Biochemist: What are we starting from?

Structural biologist: A 65-residue minibinder against a bacterial PIN domain-containing protein. All structures and binding effects here are model predictions, not experimental findings.

Biochemist: The target sequence is MGKKEKTLKTVVLDTNILVSALLFRGELSGIVDLWKKRKFIPLLSKETFEEFRAVLEYPKFSLTVEDIRVIIEEEVLPFFDIVDITDEIRGVCRDADDDKFISSAESASADLIVTGDMDLLDIGHYKSVKIISASAFLKMFPDG

The starting binder is SLEERFDELIDEFMEDFQEKMDEFLERNADNLDDEEVLEEYYRILGDFMNAFLRLFRAFMRAVQQ

Computed backbone of the complex, before any changes:
Amino acid sequence: MGKKEKTLKTVVLDTNILVSALLFRGELSGIVDLWKKRKFIPLLSKETFEEFRAVLEYPKFSLTVEDIRVIIEEEVLPFFDIVDITDEIRGVCRDADDDKFISSAESASADLIVTGDMDLLDIGHYKSVKIISASAFLKMFPDG
Amino acid sequence: SLEERFDELIDEFMEDFQEKMDEFLERNADNLDDEEVLEEYYRILGDFMNAFLRLFRAFMRAVQQ
């Protein structure tokens, strides 16, 4: 009955979704457009941010210091809410390094985790947090 | 060193990915408006990024000691 009072979804994007949306042109870059238009509320914790930054800094991506600064300071941080992980959730994911997405989402009472990883998608949900594909997520915004 | 061995593994991995993507784009560049073509493009990219992240995490765990 009251499910329509909250119109914006709060969303944890996994590291690969973030990196792919920001570095590769295509349909996933539509996710960046959506957060800039404030169509949903994207979340980062210290732990998920640190992994994201470490991936951007890997030399084989050939990003300059200025490229990384622009991505982080102009494309990401002005639009993301920062969550503190209050209780670390462990043992949920096949890869323990994915547990931080569950921990971040639970700590923020997030609506969604968006991922392309079948190990996460096979979990389906954790409590009230749904785990969905990028394709399913984008279909929630048919007008863009 | 561990870093050098990781970099060599990633070089081979990036070369394999680049070859696969180049072959895909040669066949399909004029048809990227096609939904099926675009979904296959993202599948190739997603498979690469998932595999890369797993290797990168394994490397980061190894150097944390």
């Amino acid at each position: 009955m009251g499910k329509k009072e909250k119109t914006l979804k709060t969303v944890v994007l996994d590291t690969n979704i973030l990196v792919s949306a920001l570095l590769f042109r295509g349909e996933l870059s539509g996710i960046v457009d959506l957060w800039k238009k404030r169509k949903f509320i994207p979340l980062l914790s210290k732990e998920t941010f640190e992994e994201f930054r470490a991936v951007l800094e890997y030399p084989k991506f050939s990003l300059t210091v200025e490229d990384i600064r622009v991505i982080i300071e102009e494309e990401v941080l002005p639009f993301f809410d920062i969550v503190d992980i209050t209780d670390e959730i462990r043992g949920v994911c096949r890869d323990a390094d994915d547990d931080k997405f569950i921990s971040s989402a639970e700590s923020a009472s997030a609506d969604l985790i968006v991922t392309g990883d079948m190990d996460l998608l096979d979990i389906g949900h954790y409590k009230s947090v749904k785990i969905i594909s990028a394709s399913a997520f984008l279909k929630m915004f048919p007008d863009g | 060193s561990l870093e050098e061995r990781f970099d060599e593994l990633i070089d081979e991995f990036m070369e394999d990915f680049q070859e696969k993507m180049d072959e895909f784009l040669e066949r399909n560049a004029d048809n990227l408006d096609d939904e099926e073509v675009l979904e296959e493009y993202y599948r190739i990219l997603g498979d690469f990024m998932n595999a890369f992240l797993r290797l990168f995490r394994a490397f980061m765990r190894a150097v944390q000691q």

How does it sit?

Structural biologist: Its first helix lies against target Tyr58 and Lys60. The second runs from target Leu28 past Phe24, Asn16 and Val55, and presents Arg54, Arg57 and Arg61 to an acidic patch including target Asp95 and Asp97.

Biochemist: In the binder, what do Phe52 to Val and Arg54 to Lys do?

Structural biologist: They are predicted to diminish binding. Phe52 lies against target Tyr58 and Phe61, Arg54 forms salt bridges, and the variant has no reliable placement. Valine may be too short to reach those rings.

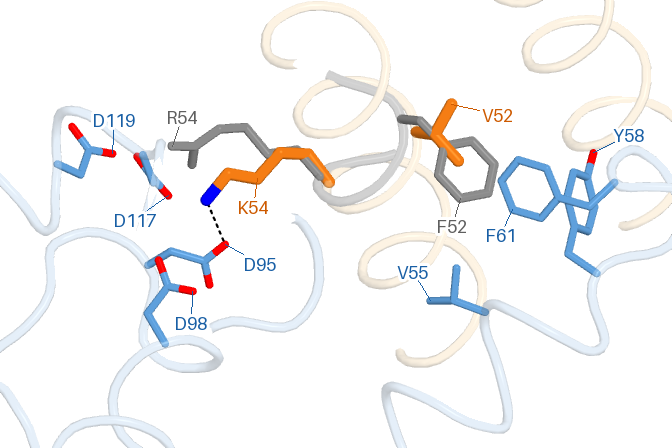
Arg54 to Lys and Phe52 to Val near target Tyr58, Phe61 and Asp117, with old side chains gray, new ones orange and target residues blue. Throughout, dashed lines are the polar contacts of just the one model drawn; the description keeps to bonds found in a majority of the models.

Biochemist: Phe6 to Leu and Phe13 to Leu?

Structural biologist: This variant is predicted to bind far more tightly and becomes the working design. Position 6 loses target Tyr58, and position 13 has no steady contact either way, but binder Asp7, Asp11 and Met14 gain contacts with target Lys60. Smaller side chains may let the helix settle differently.

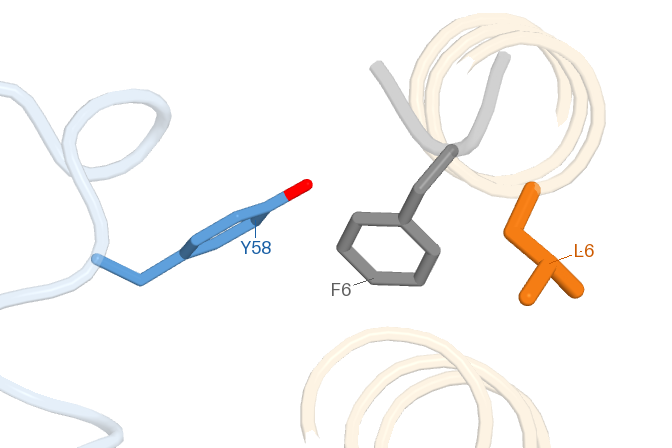
Phe6 to Leu beside target Tyr58.

Biochemist: Asp11 to Val, Tyr42 to Glu, Phe56 to Tyr and Arg57 to Lys?

Structural biologist: They are predicted to be highly deleterious, leaving the placement uncertain. Valine cannot keep Asp11's salt bridge to target Lys60, and glutamate could repel target Glu27, whose backbone Tyr42 hydrogen-bonds.

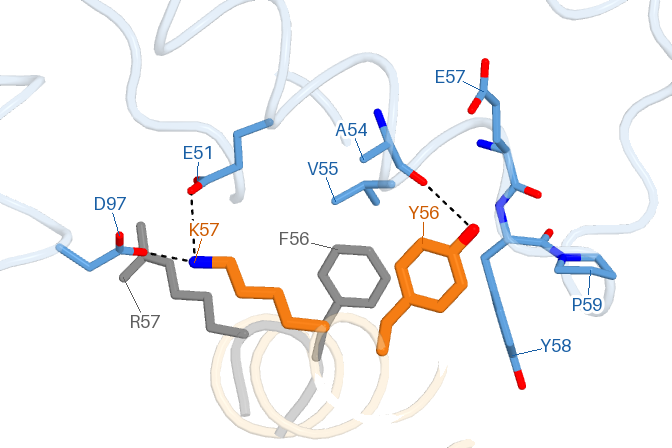
Arg57 to Lys and Phe56 to Tyr near target Glu51, Tyr58 and Asp97.

Biochemist: Phe17 to Ile, Asn50 to His, Phe56 to Leu and Arg57 to Tyr?

Structural biologist: The variant is predicted to bind much worse, with no dependable pose. Arg57 pairs with target Glu51, Asp95 and Asp98, salt bridges that uncharged tyrosine cannot supply, though the other mutations may contribute.

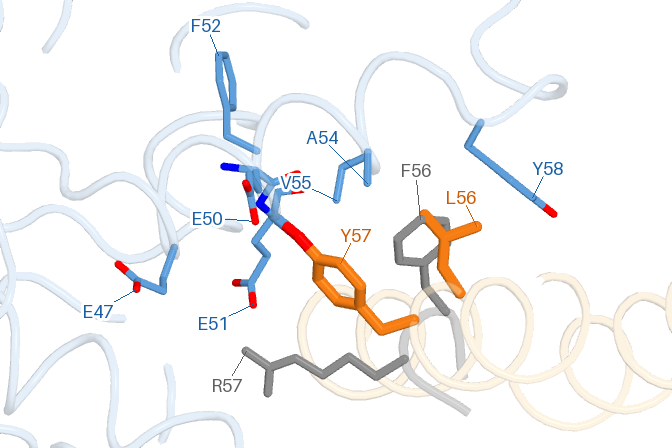
Arg57 to Tyr and Phe56 to Leu near target Glu51, Val55 and Tyr58.

Biochemist: Ile10 to Val, Leu45 to Gln, Asn50 to Gln and Arg54 to Lys?

Structural biologist: Binding is predicted to be weaker. Val10 keeps its partners, but Gln45 loses target Ser20, and Gln50 trades a hydrogen bond to target Gly116's backbone for one to Asp117. Lys54 only grazes target Asp95. Asparagine's shorter reach may fit better.

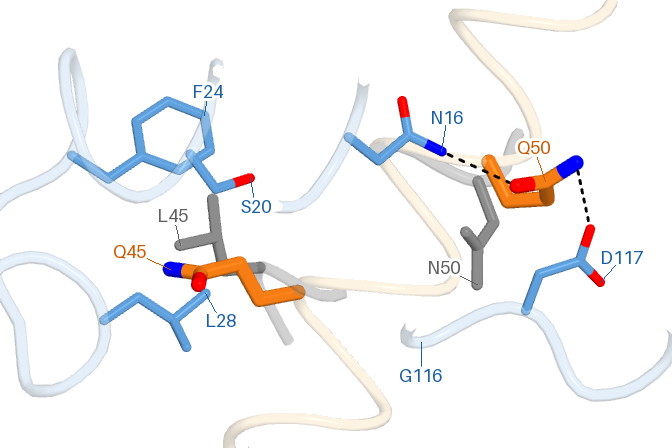
Asn50 to Gln and Leu45 to Gln near target Asn16, Phe24 and Asp117.

Biochemist: Asn50 to Thr and Phe56 to Ile?

Structural biologist: The pair is predicted to be very damaging. Threonine loses the hydrogen bonds to target Asn16 and Gly116, while isoleucine keeps target Tyr58 but loses Ala54 and Val55. Both seem too short.

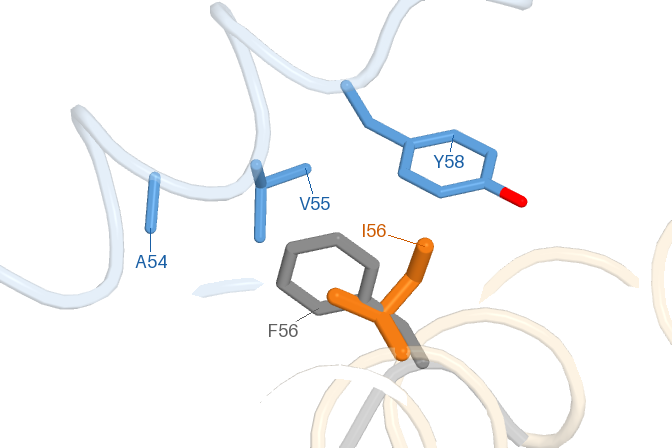
Phe56 to Ile beside target Ala54, Val55 and Tyr58.

Biochemist: Leu53 to Trp and Phe56 to Met?

Structural biologist: They are predicted to diminish binding sharply. Trp53 adds target Glu51 and Val55 to leucine's Thr15 and Asn16, but Met56 loses target Ala54, and binder Phe17 leaves target Phe24. Extra bulk may disturb the overall fit.

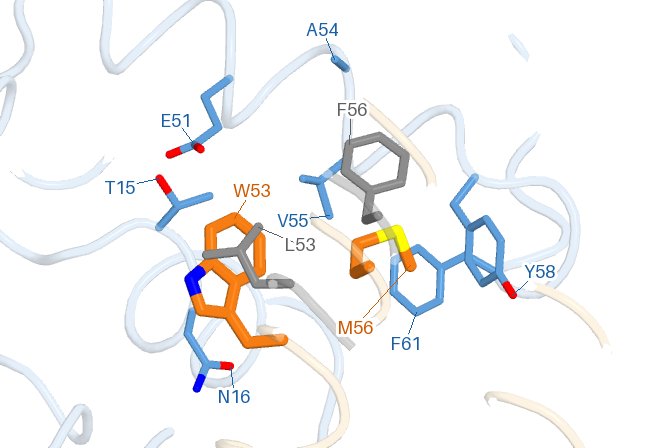
Leu53 to Trp and Phe56 to Met near target Thr15, Asn16 and Val55.

Biochemist: Phe17 to Asp, Tyr41 to Arg, Leu45 to Gln and Leu53 to Ala?

Structural biologist: This set is predicted to be strongly deleterious, and no clear pose emerges. Phe17 and Leu45 both cover target Phe24, so polar replacements probably leave that ring poorly matched.

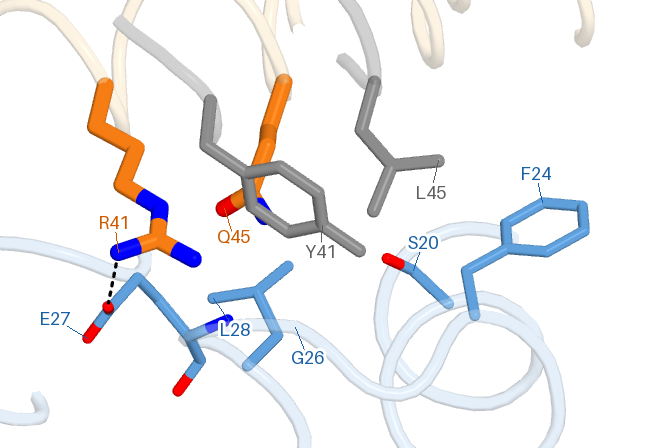
Leu45 to Gln and Tyr41 to Arg near target Ser20, Phe24 and Glu27.

Biochemist: Met14 to Phe, Tyr41 to Thr, Tyr42 to His and Phe52 to Trp?

Structural biologist: The variant is predicted to bind far more weakly. Trp52 keeps phenylalanine's partners, but position 14 loses target Lys60, position 41 loses target Glu27, and position 42 loses target Leu28. These scattered losses may add up.

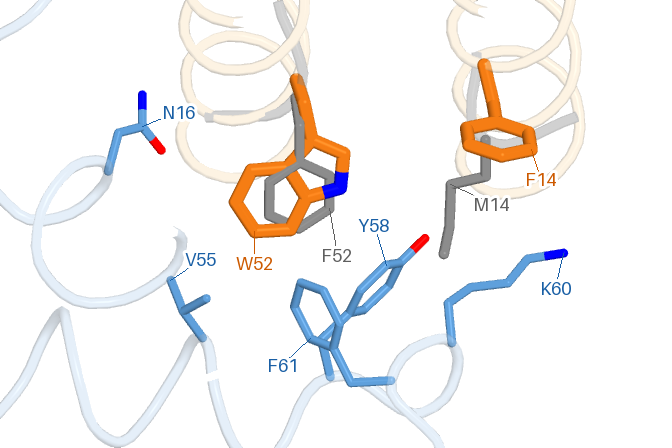
Phe52 to Trp and Met14 to Phe near target Tyr58, Lys60 and Phe61.

Biochemist: Tyr42 to Ile, Leu45 to Phe, Asn50 to Lys and Phe56 to Tyr?

Structural biologist: They are predicted to be severely damaging, and the binder shifts. Lys50 gains salt bridges to target aspartates but loses asparagine's hydrogen bonds. Phe45 leaves target Phe24, and Tyr56 retains only target Tyr58. The new charge pairs apparently cannot compensate.

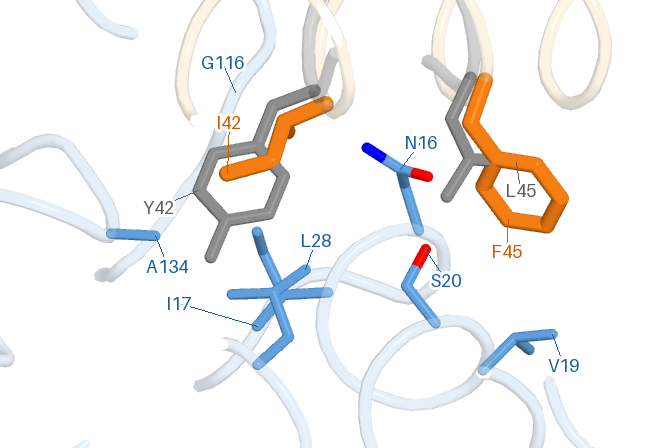
Tyr42 to Ile and Leu45 to Phe near target Asn16, Ser20 and Leu28, with the old binder laid onto the new pose.

Biochemist: Leu38 to Ala and Phe56 to Trp?

Structural biologist: This variant is predicted to bind worse. Ala38 scarcely reaches target Glu27, while Trp56 retains phenylalanine's partners. Farther away, Asp7's salt bridge to target Lys60 and Phe17's contact with target Phe24 disappear, perhaps because the larger ring nudges the binder.

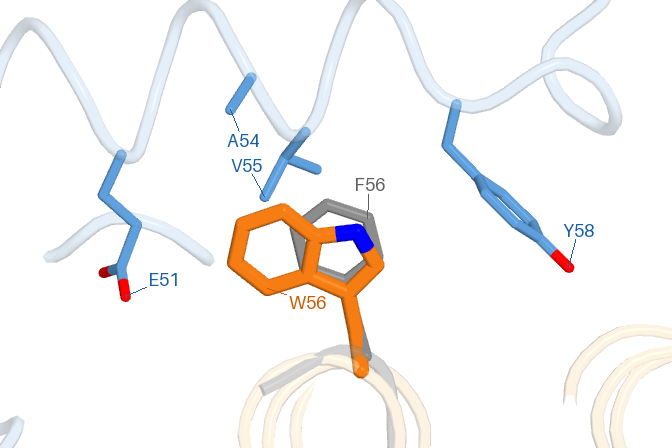
Phe56 to Trp beside target Ala54, Val55 and Tyr58.

Biochemist: Leu38 to Arg and Phe56 to Asp?

Structural biologist: The pair is predicted to be highly deleterious, without a trustworthy pose. Replacing a ring with a charge against target Ala54, Val55 and Tyr58 is the likelier cause, since burying a carboxylate is costly.

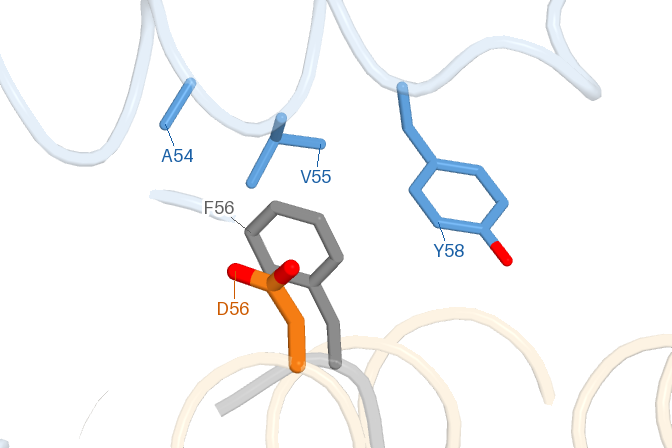
Phe56 to Asp beside target Ala54, Val55 and Tyr58.

Biochemist: Phe52 to Ser, Leu53 to Ile, Arg57 to Lys and Arg61 to Pro?

Structural biologist: Binding is predicted to be much weaker, and the placement is unresolved. Serine removes an aromatic contact surface, while proline cannot keep Arg61's salt bridge to target Asp97 and may distort the helix.

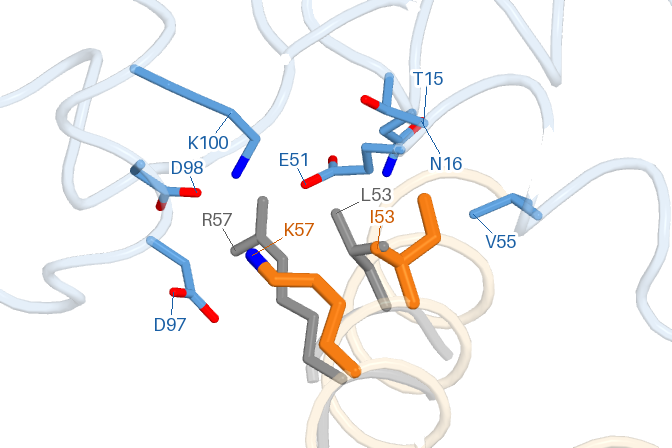
Arg57 to Lys and Leu53 to Ile near target Asn16, Glu51 and Asp97.

Biochemist: Asp11 to Glu, Leu45 to Val, Asn50 to Tyr and Arg57 to Asn?

Structural biologist: They are predicted to diminish binding greatly, again with no settled pose. Asn57 offers the acidic patch no charge, and tyrosine may be too bulky for Asn50's place beside target Asn16.

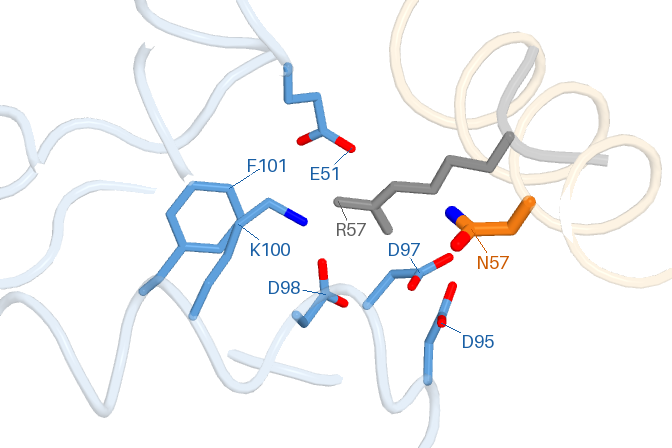
Arg57 to Asn near target Glu51, Asp95 and Asp98, with the variant laid onto the earlier design's pose.

Biochemist: Ile10 to Val, Leu38 to Ser, Tyr41 to Arg and Gly46 to Asn?

Structural biologist: These are predicted to boost binding, and all carry into the working design. Asn46 hydrogen-bonds to target Gly116's backbone, where glycine had no steady contact. Val10 keeps its partners and Leu6 now meets target Tyr58, while Ser38 and Arg41 only brush the target. The new hydrogen bond is a plausible cause, but no variant isolates it.

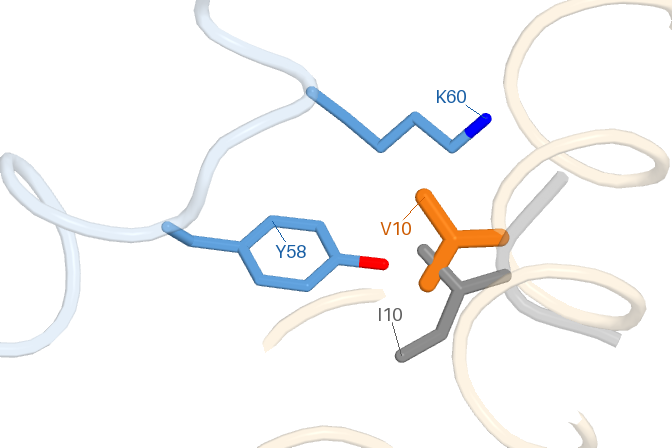
Ile10 to Val beside target Tyr58 and Lys60.

Biochemist: Leu6 to Ile, Tyr42 to Phe, Leu53 to Val and Phe56 to Leu?

Structural biologist: The variant is predicted to bind far worse. Leu56 keeps its partners and Phe42 gains target Ala134, but Ile6 loses target Tyr58 and Val53 hardly reaches target Thr15 and Asn16. Binder Met49 also loses its hydrogen bond to Asn16, suggesting a looser centre.

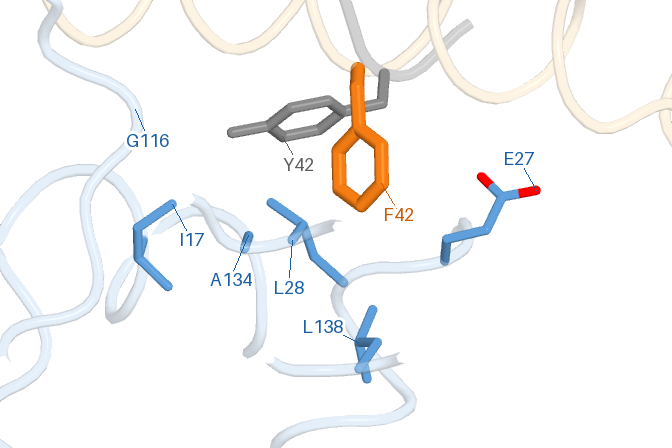
Tyr42 to Phe near target Glu27, Leu28 and Ala134.

Biochemist: Asn46 to Gln, Phe52 to Leu, Arg54 to Ile and Arg57 to Ile?

Structural biologist: They are predicted to be very damaging, with no convincing placement. Arg54 is only marginally engaged by now, so removing Arg57's salt bridges probably matters more, alongside the changes at positions 46 and 52.

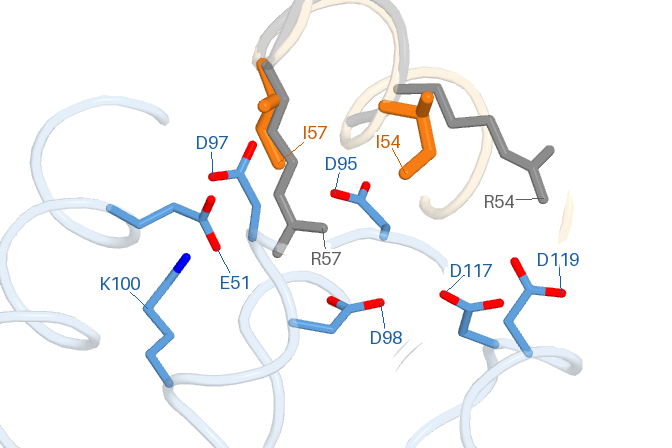
Arg57 to Ile and Arg54 to Ile near target Glu51, Asp95 and Asp117, with the variant laid onto the earlier design's pose.

Biochemist: Which design comes out best?

Structural biologist: The one carrying Leu6, Val10, Leu13, Ser38, Arg41 and Asn46. It is predicted to bind far better than the start, with a confidently modelled interface.

Its sequence is SLEERLDELVDELMEDFQEKMDEFLERNADNLDDEEVSEERYRILNDFMNAFLRLFRAFMRAVQQ

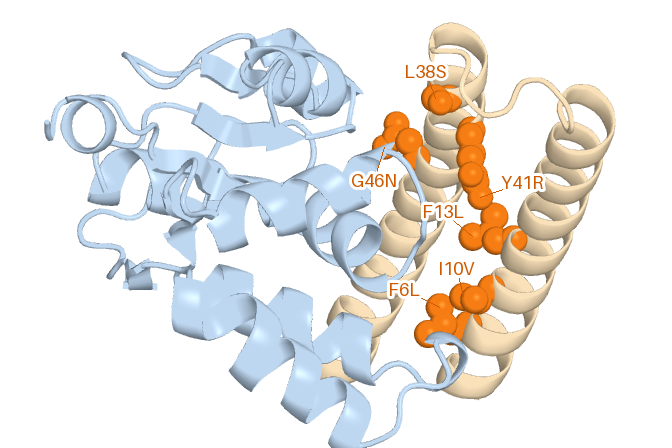
The final complex, with the target pale blue, the binder pale orange and side chains that differ from the start as orange spheres.

Biochemist: What does this target want from a binder?

Structural biologist: The predictions favor binder Phe52 and Phe56 against target Val55 and Tyr58, Leu53 beside target Thr15 and Asn16, and hydrophobic Phe17, Leu45 and Met49 around target Phe24. They favor short amides at 46 and 50 for target Gly116's backbone, arginines at 57 and 61 for the acidic patch, and Asp11 opposite target Lys60. Leucines at 6 and 13 together beat phenylalanines.

The predictions argue against polar residues over the hydrophobic patches and against replacing Asn50, Phe52, Leu53, Phe56 or Arg57, even conservatively. Those mutations always come with others, so each individual preference remains an inference.